A phenylalanine is the only aromatic residue at this site on citrate lyase ACP from the Parcubacteria group. It sits on a helical face among aliphatic and charged side chains, against which a 91-residue minibinder was modelled. All structures and binding changes here came from computation, not experiment.

Target: MELKINFLENGREAALILTDEGRILDELIIPIDNSFDTLLVTSIDKIFKKNRIDKSSLKVVNVAPETDNGSVAYRTARAVGEALKS

Starting binder: MDKKILKLLEKIEKESEELVEILRREKIFSFAWSFLRILNEAKKEVKKTLKDKEELKEALDFIDSIKFILLDVIYEVIEEKEKEEKEEKKQ

The two are predicted to dock like this:
């Protein structure tokens, strides 16, 4: 299974996409605001619970696109992604 | 401030210091996801328990500061690992 954290072109939202063998199992759009760190973690936990998986089910966590200058939201997503891979 | 909340804040401060040390020294992320979830649950408990606006703000800011430090340290370690990997590929 793969989790993708995609920063949308509007610069205001990120898409959380759970896929398995190329098929989308779940998708959630979350805002990039002052609570993004909290919302990202709770939203991933919600996806895991809904789909009856845990972090050990993930083979890949992908954060895209690589934003210029390492925005706070991007750095947060990268850190959460690495925490999930462990 | 509520005694239960004070004990919670003291516990997460101590645990975060231990986790940050492990992250920096060993470059191991084993408990990072679990701890991020614990911090979010602590924010929920603080919001349920504290009624004074000033105490609530202080407790939430404290938990947020711990979370941001943890995320910054994780990102620093990611960058160090990625730099090392790129140098190995040049060989």
């Amino acid at each position: 299974m793969e989790l993708k954290i995609n920063f949308l072109e509007n610069g205001r939202e990120a898409a959380l996409i759970l896929t398995d063998e190329g098929r989308i199992l779940d998708e959630l759009i979350i805002p990039i605001d002052n609570s993004f760190d909290t919302l990202l973690v709770t939203s991933i936990d919600k996806i895991f619970k809904k789909n009856r998986i845990d972090k050990s089910s993930l083979k890949v966590v992908n954060v895209a696109p690589e934003t210029d200058n390492g925005s706070v939201a991007y750095r947060t997503a990268r850190a959460v992604g690495e925490a999930l891979k462990s | 401030m509520d005694k239960k909340i004070l004990k919670l804040l003291e516990k997460i401060e101590k645990e975060s210091e231990e986790l940050v040390e492990i992250l920096r020294r060993e470059k191991i992320f084993s408990f990072a996801w679990s701890f991020l979830r614990i911090l979010n649950e602590a924010k929920k408990e603080v919001k349920k328990t504290l009624k004074d606006k000033e105490e609530l703000k202080e407790a939430l800011d404290f938990i947020d500061s711990i979370k941001f430090i943890l995320l910054d340290v994780i990102y620093e370690v990611i960058e160090e690992k990625e730099k090392e990997e790129k140098e190995e590929k040049k060989q």

Initially, the binder's Trp33 lay against the target's Phe48, Val41, Ile44, Lys55, Val80, Ala83 and Leu84. Each candidate was compared with the template, meaning the best design so far. Swaps always refer to the binder.

## Candidate 1: Y75Q

Tyr75, on the binder's third helix, rested against the target's Arg75 and Arg78. Glutamine reduced predicted binding. It only grazed those arginines and Ala79, probably because it lacked a ring's broad surface.

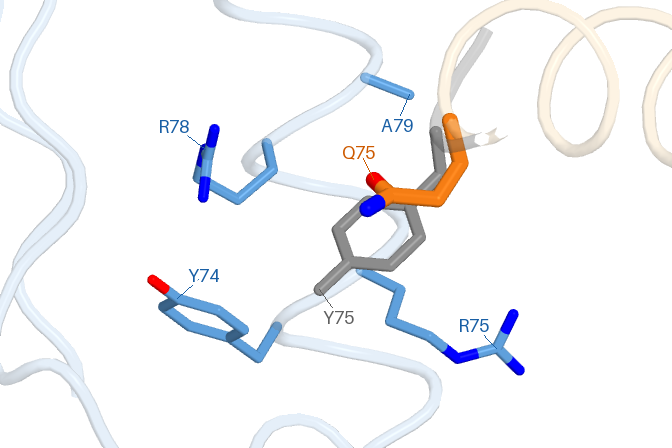
Y75Q near target Tyr74, Arg75, Arg78 and Ala79, with the old side chain gray, the new one orange and target residues blue. Dashes in these pictures mark polar contacts in a single prediction; the text counts only contacts that most of the models share.

## Candidate 2: N40P+K43Q

On the second helix, Asn40 touched the target's Thr38 and Val41 and hydrogen-bonded to the Thr38 backbone, while Lys43 also bonded to Thr38. Predicted binding was essentially unchanged. Pro40 met Thr38 and Thr42, Gln43 skimmed Thr38, and several third-helix contacts faded, including a repulsive one. The hydrogen bonds appeared dispensable in this combination.

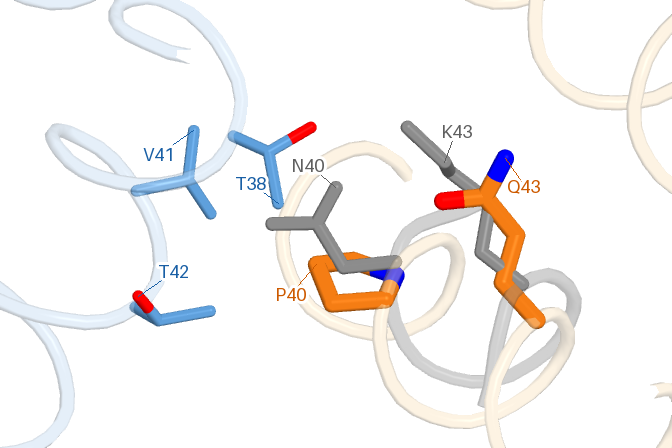
N40P+K43Q beside target Thr38, Val41 and Thr42.

## Candidate 3: L36V+N40F

Second-helix Leu36 shared the target's Val41 with Asn40, which also held Thr38. These swaps were predicted to destabilize the complex severely, and no reliable placement emerged. A shortened hydrophobe or a crowded ring could have been responsible, but neither was tested alone.

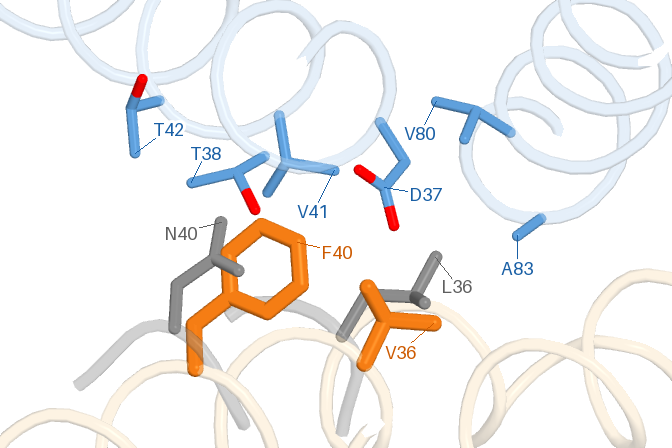
L36V+N40F with target Asp37, Thr38, Val41, Thr42, Val80 and Ala83.

## Candidate 4: L71M

Leu71, on the third helix, leaned on the target's Ala79. Predicted binding fell with methionine, although it reached Asp37 and Thr76 as well. The longer, more flexible chain may have fitted less snugly.

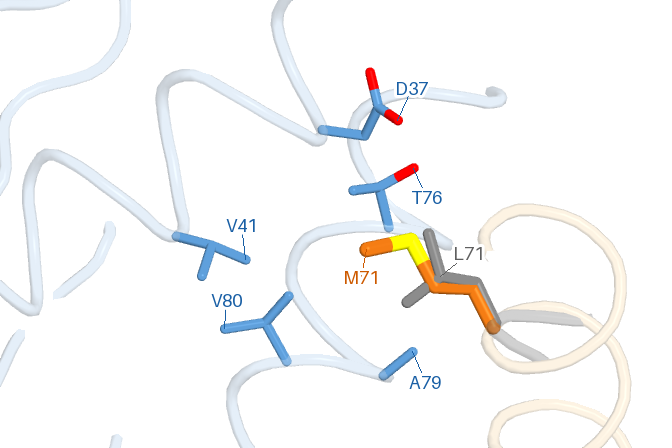
L71M among target Asp37, Val41, Thr76, Ala79 and Val80.

## Candidate 5: I78R

The binder's third-helix Ile78 contacted the target's Arg78 and Glu82. Arginine was predicted to destabilize the complex. It formed a salt bridge with Glu82 but lost contact with the target's Arg78, whose like charge may have offset the gain.

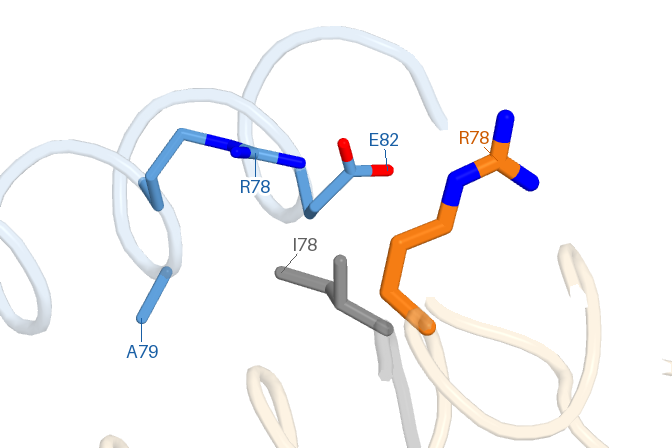
I78R facing target Arg78, Ala79 and Glu82.

## Candidate 6: R37Y

Arg37, on the second helix, made a salt bridge with the target's Asp45. Tyrosine sharply reduced predicted binding. It merely brushed Val41, Asp45 and Lys49, and the binder's Asn40 and Lys43 lost their hydrogen bonds to Thr38. The charge pair had probably helped seat the whole helix.

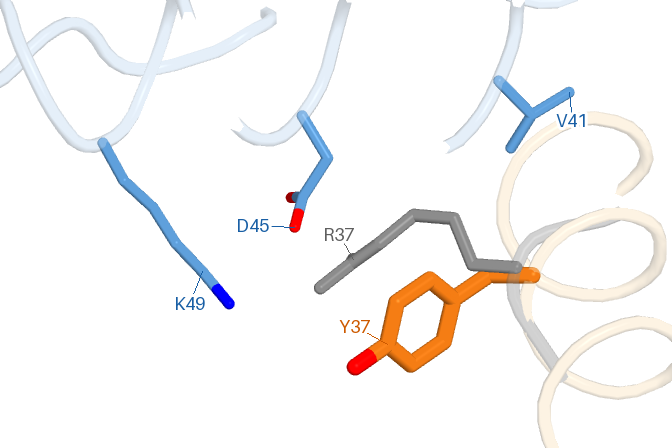
R37Y near target Val41, Asp45 and Lys49.

## Candidate 7: I78A

This swap shortened the binder's Ile78, which lay against the target's Arg78 and Glu82. Predicted binding improved, making this the template. Ala78 still touched Glu82, and the binder's Glu79 gained a salt bridge to the target's Arg78. Removing bulk plausibly made room for that pairing.

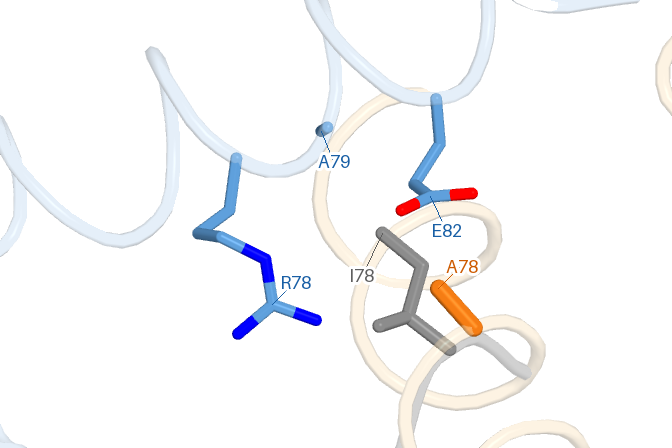
I78A beside target Arg78, Ala79 and Glu82.

## Candidate 8: A78K

The template's Ala78 sat against the target's Glu82. Lysine was predicted to destabilize the complex greatly. It touched Glu82 without a salt bridge, and contacts gained by the binder's Leu36 and Asn40 did not compensate. Like arginine, it probably put unwelcome length and positive charge near the target's Arg78.

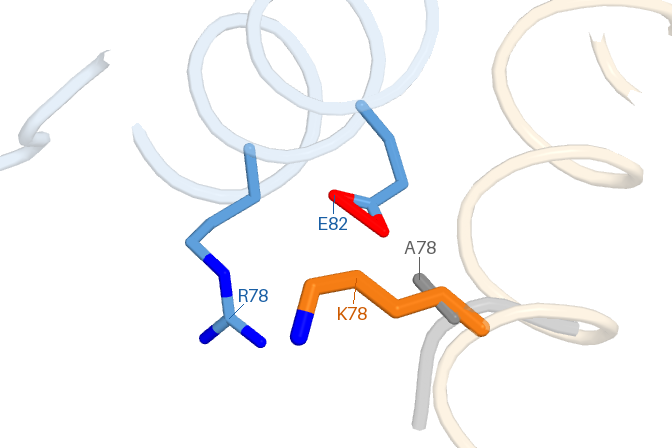
A78K with target Arg78 and Glu82.

## Candidate 9: K27Y+N40T

Lys27, in a binder loop, had no consistent partner, while Asn40 now touched just the target's Thr38. Predicted binding dropped steeply. Tyr27 found no steady partner either, Thr40 kept Thr38, and the binder's Trp33 lost contact with Val80. That hinted at a disturbed anchor, without showing which swap was responsible.

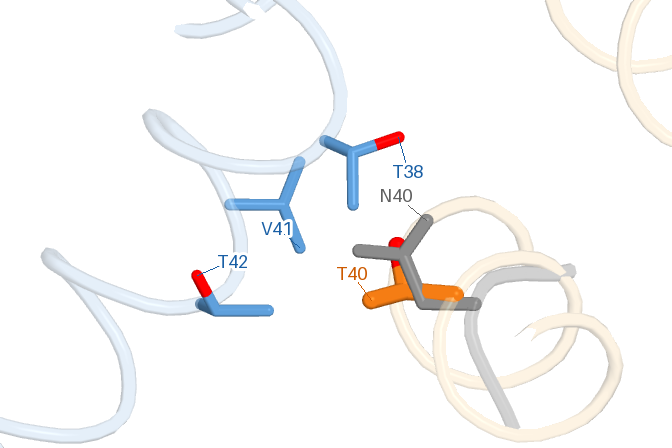
N40T near target Thr38, Val41 and Thr42.

## Candidate 10: L71F

Here a ring replaced the binder's Leu71, opposite the target's Ala79. Predicted binding was reduced. Phe71 touched Asp37, Thr76, Ala79 and Val80, so, as with methionine, wider reach did not pay. Leucine's compact shape seemed better suited.

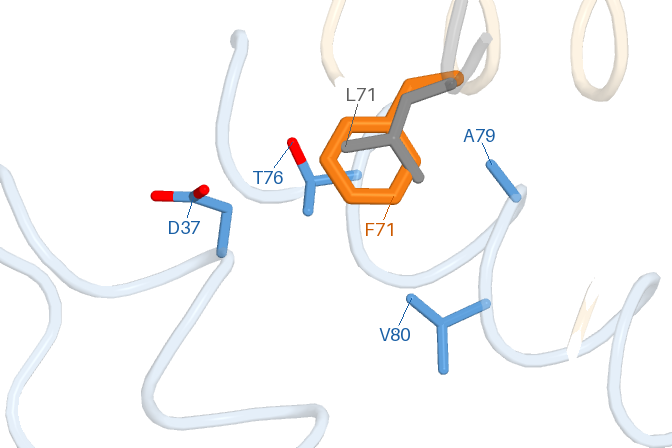
L71F among target Asp37, Thr76, Ala79 and Val80.

## Candidate 11: F68M

Phe68, on the third helix, lay against the target's Asp37. Methionine left predicted binding about the same. It only glanced off Asp37 and Val72, suggesting that the ring had contributed little.

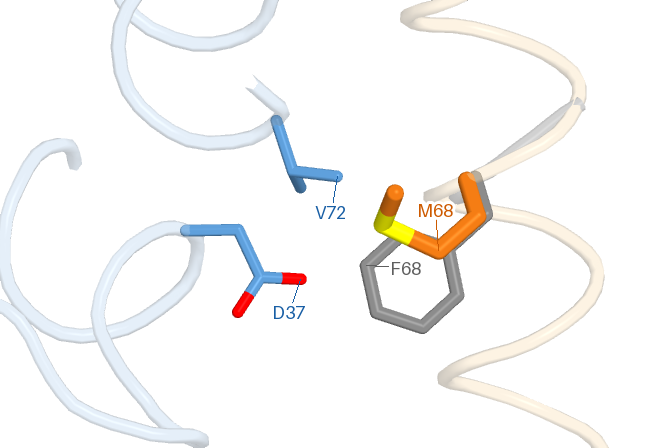
F68M beside target Asp37 and Val72.

## Candidate 12: L23I

Leu23, on the first helix, had no lasting target contact. Isoleucine was predicted to stabilize the complex and joined I78A in the template. It made no steady contact either, so the interface did not explain the gain. Altered packing within the binder was one possibility.

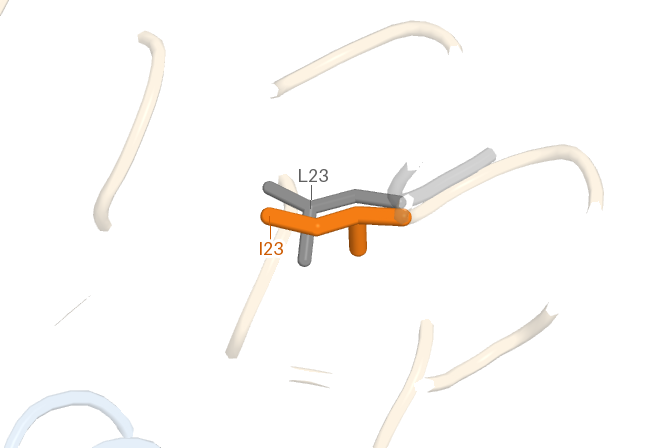
L23I, with no target residue close enough to draw.

## Candidate 13: R24Y+F31V

Neither first-helix Arg24 nor second-helix Phe31 regularly touched the target. Predicted binding hardly moved. Their replacements also stayed clear. Elsewhere, the binder's Ser30 gained a backbone hydrogen bond to Lys55 and its Ile74 reached Glu82, while its Ala32 left Ala83, changes that may have cancelled out.

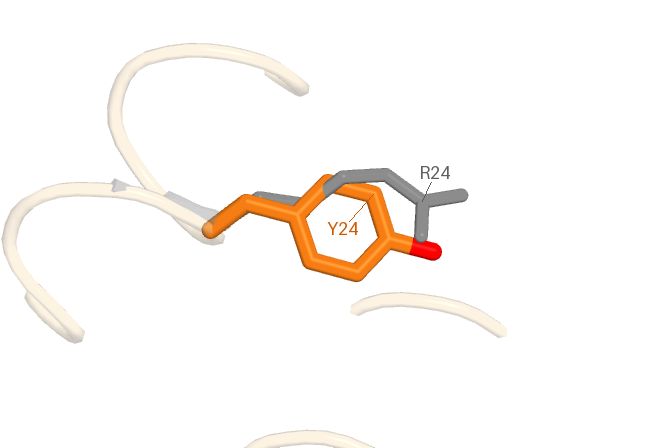
R24Y, with no target residue within drawing range.

## Candidate 14: E41K

Glu41, on the second helix, had no regular target partner. Reversing its charge made no appreciable difference to predicted binding, presumably because Lys41 also stayed out of the interface.

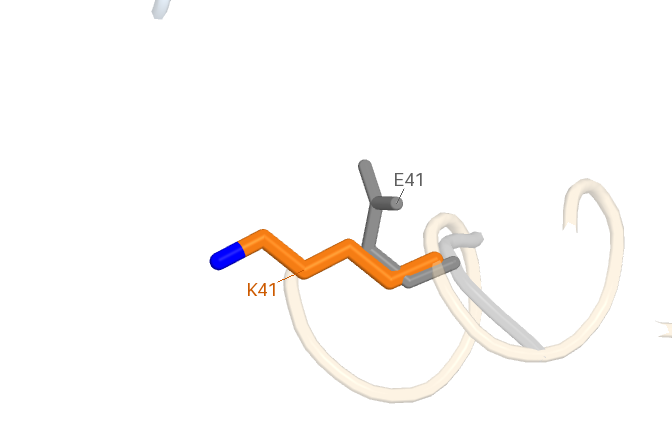
E41K, with no target residue near enough to show.

## Candidate 15: S30R

Ser30, in the binder's loop, lightly touched the target's Lys55 and Ser86. With arginine, predicted binding held level. The same faint contacts remained, consistent with a tolerant edge position.

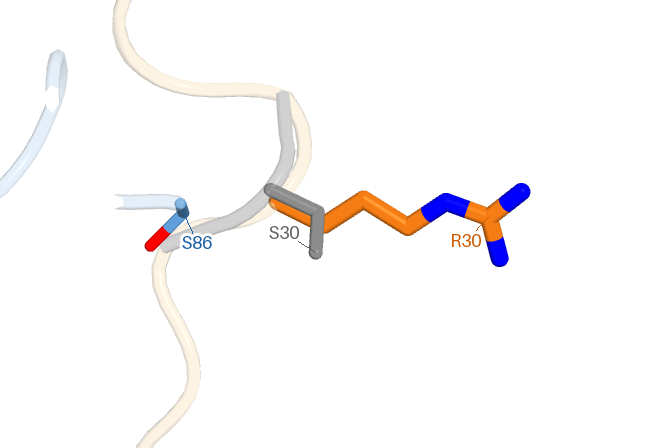
S30R near target Ser86.

## Candidate 16: N40T+K67A

By now the binder's Asn40 only skimmed the target's Thr38, Val41 and Thr42. Third-helix Lys67 formed a salt bridge with Asp37 and a hydrogen bond with Thr38. The pair was predicted to stabilize the complex, and both swaps entered the template.

Thr40 settled against Thr38, Val41 and Thr42, while Ala67 kept only a faint contact with Asp37. Threonine's methyl group may have suited this patch, and removing lysine may have let the helices seat differently. Neither swap could be credited alone, especially since N40T had also appeared in candidate 9.

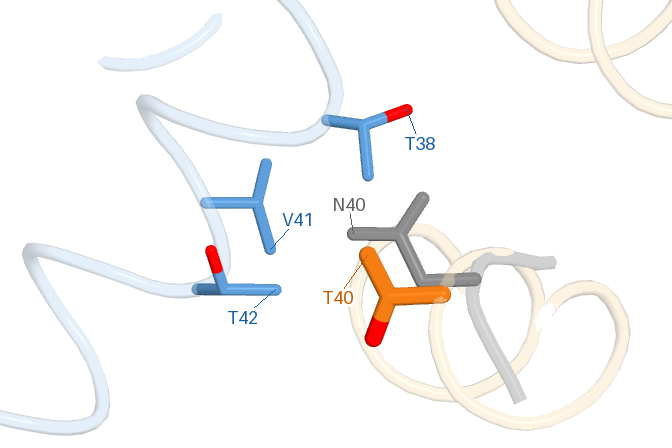
N40T against target Thr38, Val41 and Thr42.

## Candidate 17: L36V+R37E

The binder's Leu36 touched the target's Val41, and its Arg37 paired with Asp45 while lying near the like-charged Lys49. Predicted binding was greatly reduced, and the binder could not be placed reliably. Glutamate probably repelled Asp45, though L36V, shared with candidate 3, may also have contributed.

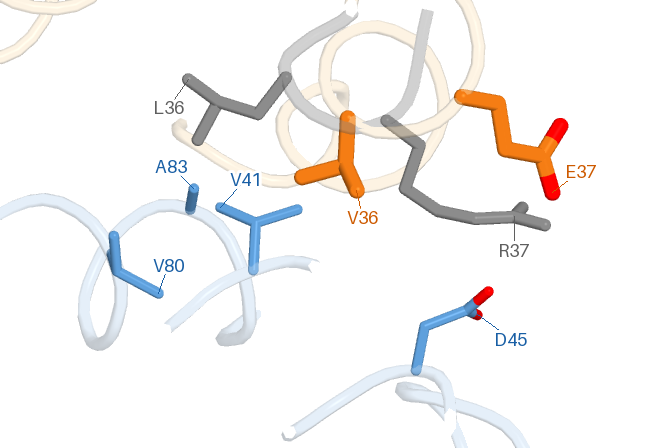
L36V+R37E laid onto the earlier design's pose, with target Val41, Asp45, Val80 and Ala83.

## The resulting design

Candidate 16 was the best overall, carrying L23I+N40T+K67A+I78A. Its predicted binding was far better than the starting binder's, and its interface was modelled with confidence.

Final binder: MDKKILKLLEKIEKESEELVEIIRREKIFSFAWSFLRILTEAKKEVKKTLKDKEELKEALDFIDSIAFILLDVIYEVAEEKEKEEKEEKKQ

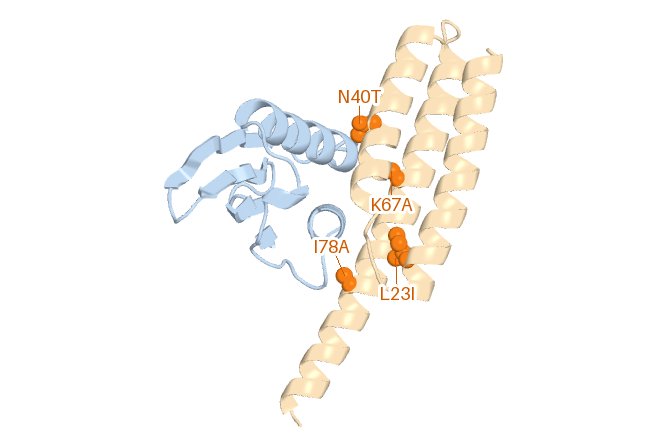
The final complex, with the target pale blue, the binder pale orange and side chains differing from the start as orange spheres.

## What the target wanted

The predictions favored a second helix with Trp33 in the hydrophobic patch around the target's Phe48, Leu36 against Val41, and positively charged Arg37 opposite Asp45. Trp33 was never swapped, so its importance was inferred from its contacts, and Leu36 was changed only in pairs. Threonine at binder position 40 worked alongside alanine at 67.

On the third helix, they favored leucine at 71 against the target's Ala79, an aromatic at 75 across the target's arginines, and a small residue at 78. The binder's acidic Asp72, Glu79 and Glu82 paired with those arginines in the final model. Away from the interface, isoleucine was preferred at 23.

The swaps to avoid were those that removed the positive charge at binder position 37, put methionine or phenylalanine at 71, lost the ring at 75, or placed a long basic side chain at 78. Extra contacts, even a new salt bridge, did not guarantee better predicted binding.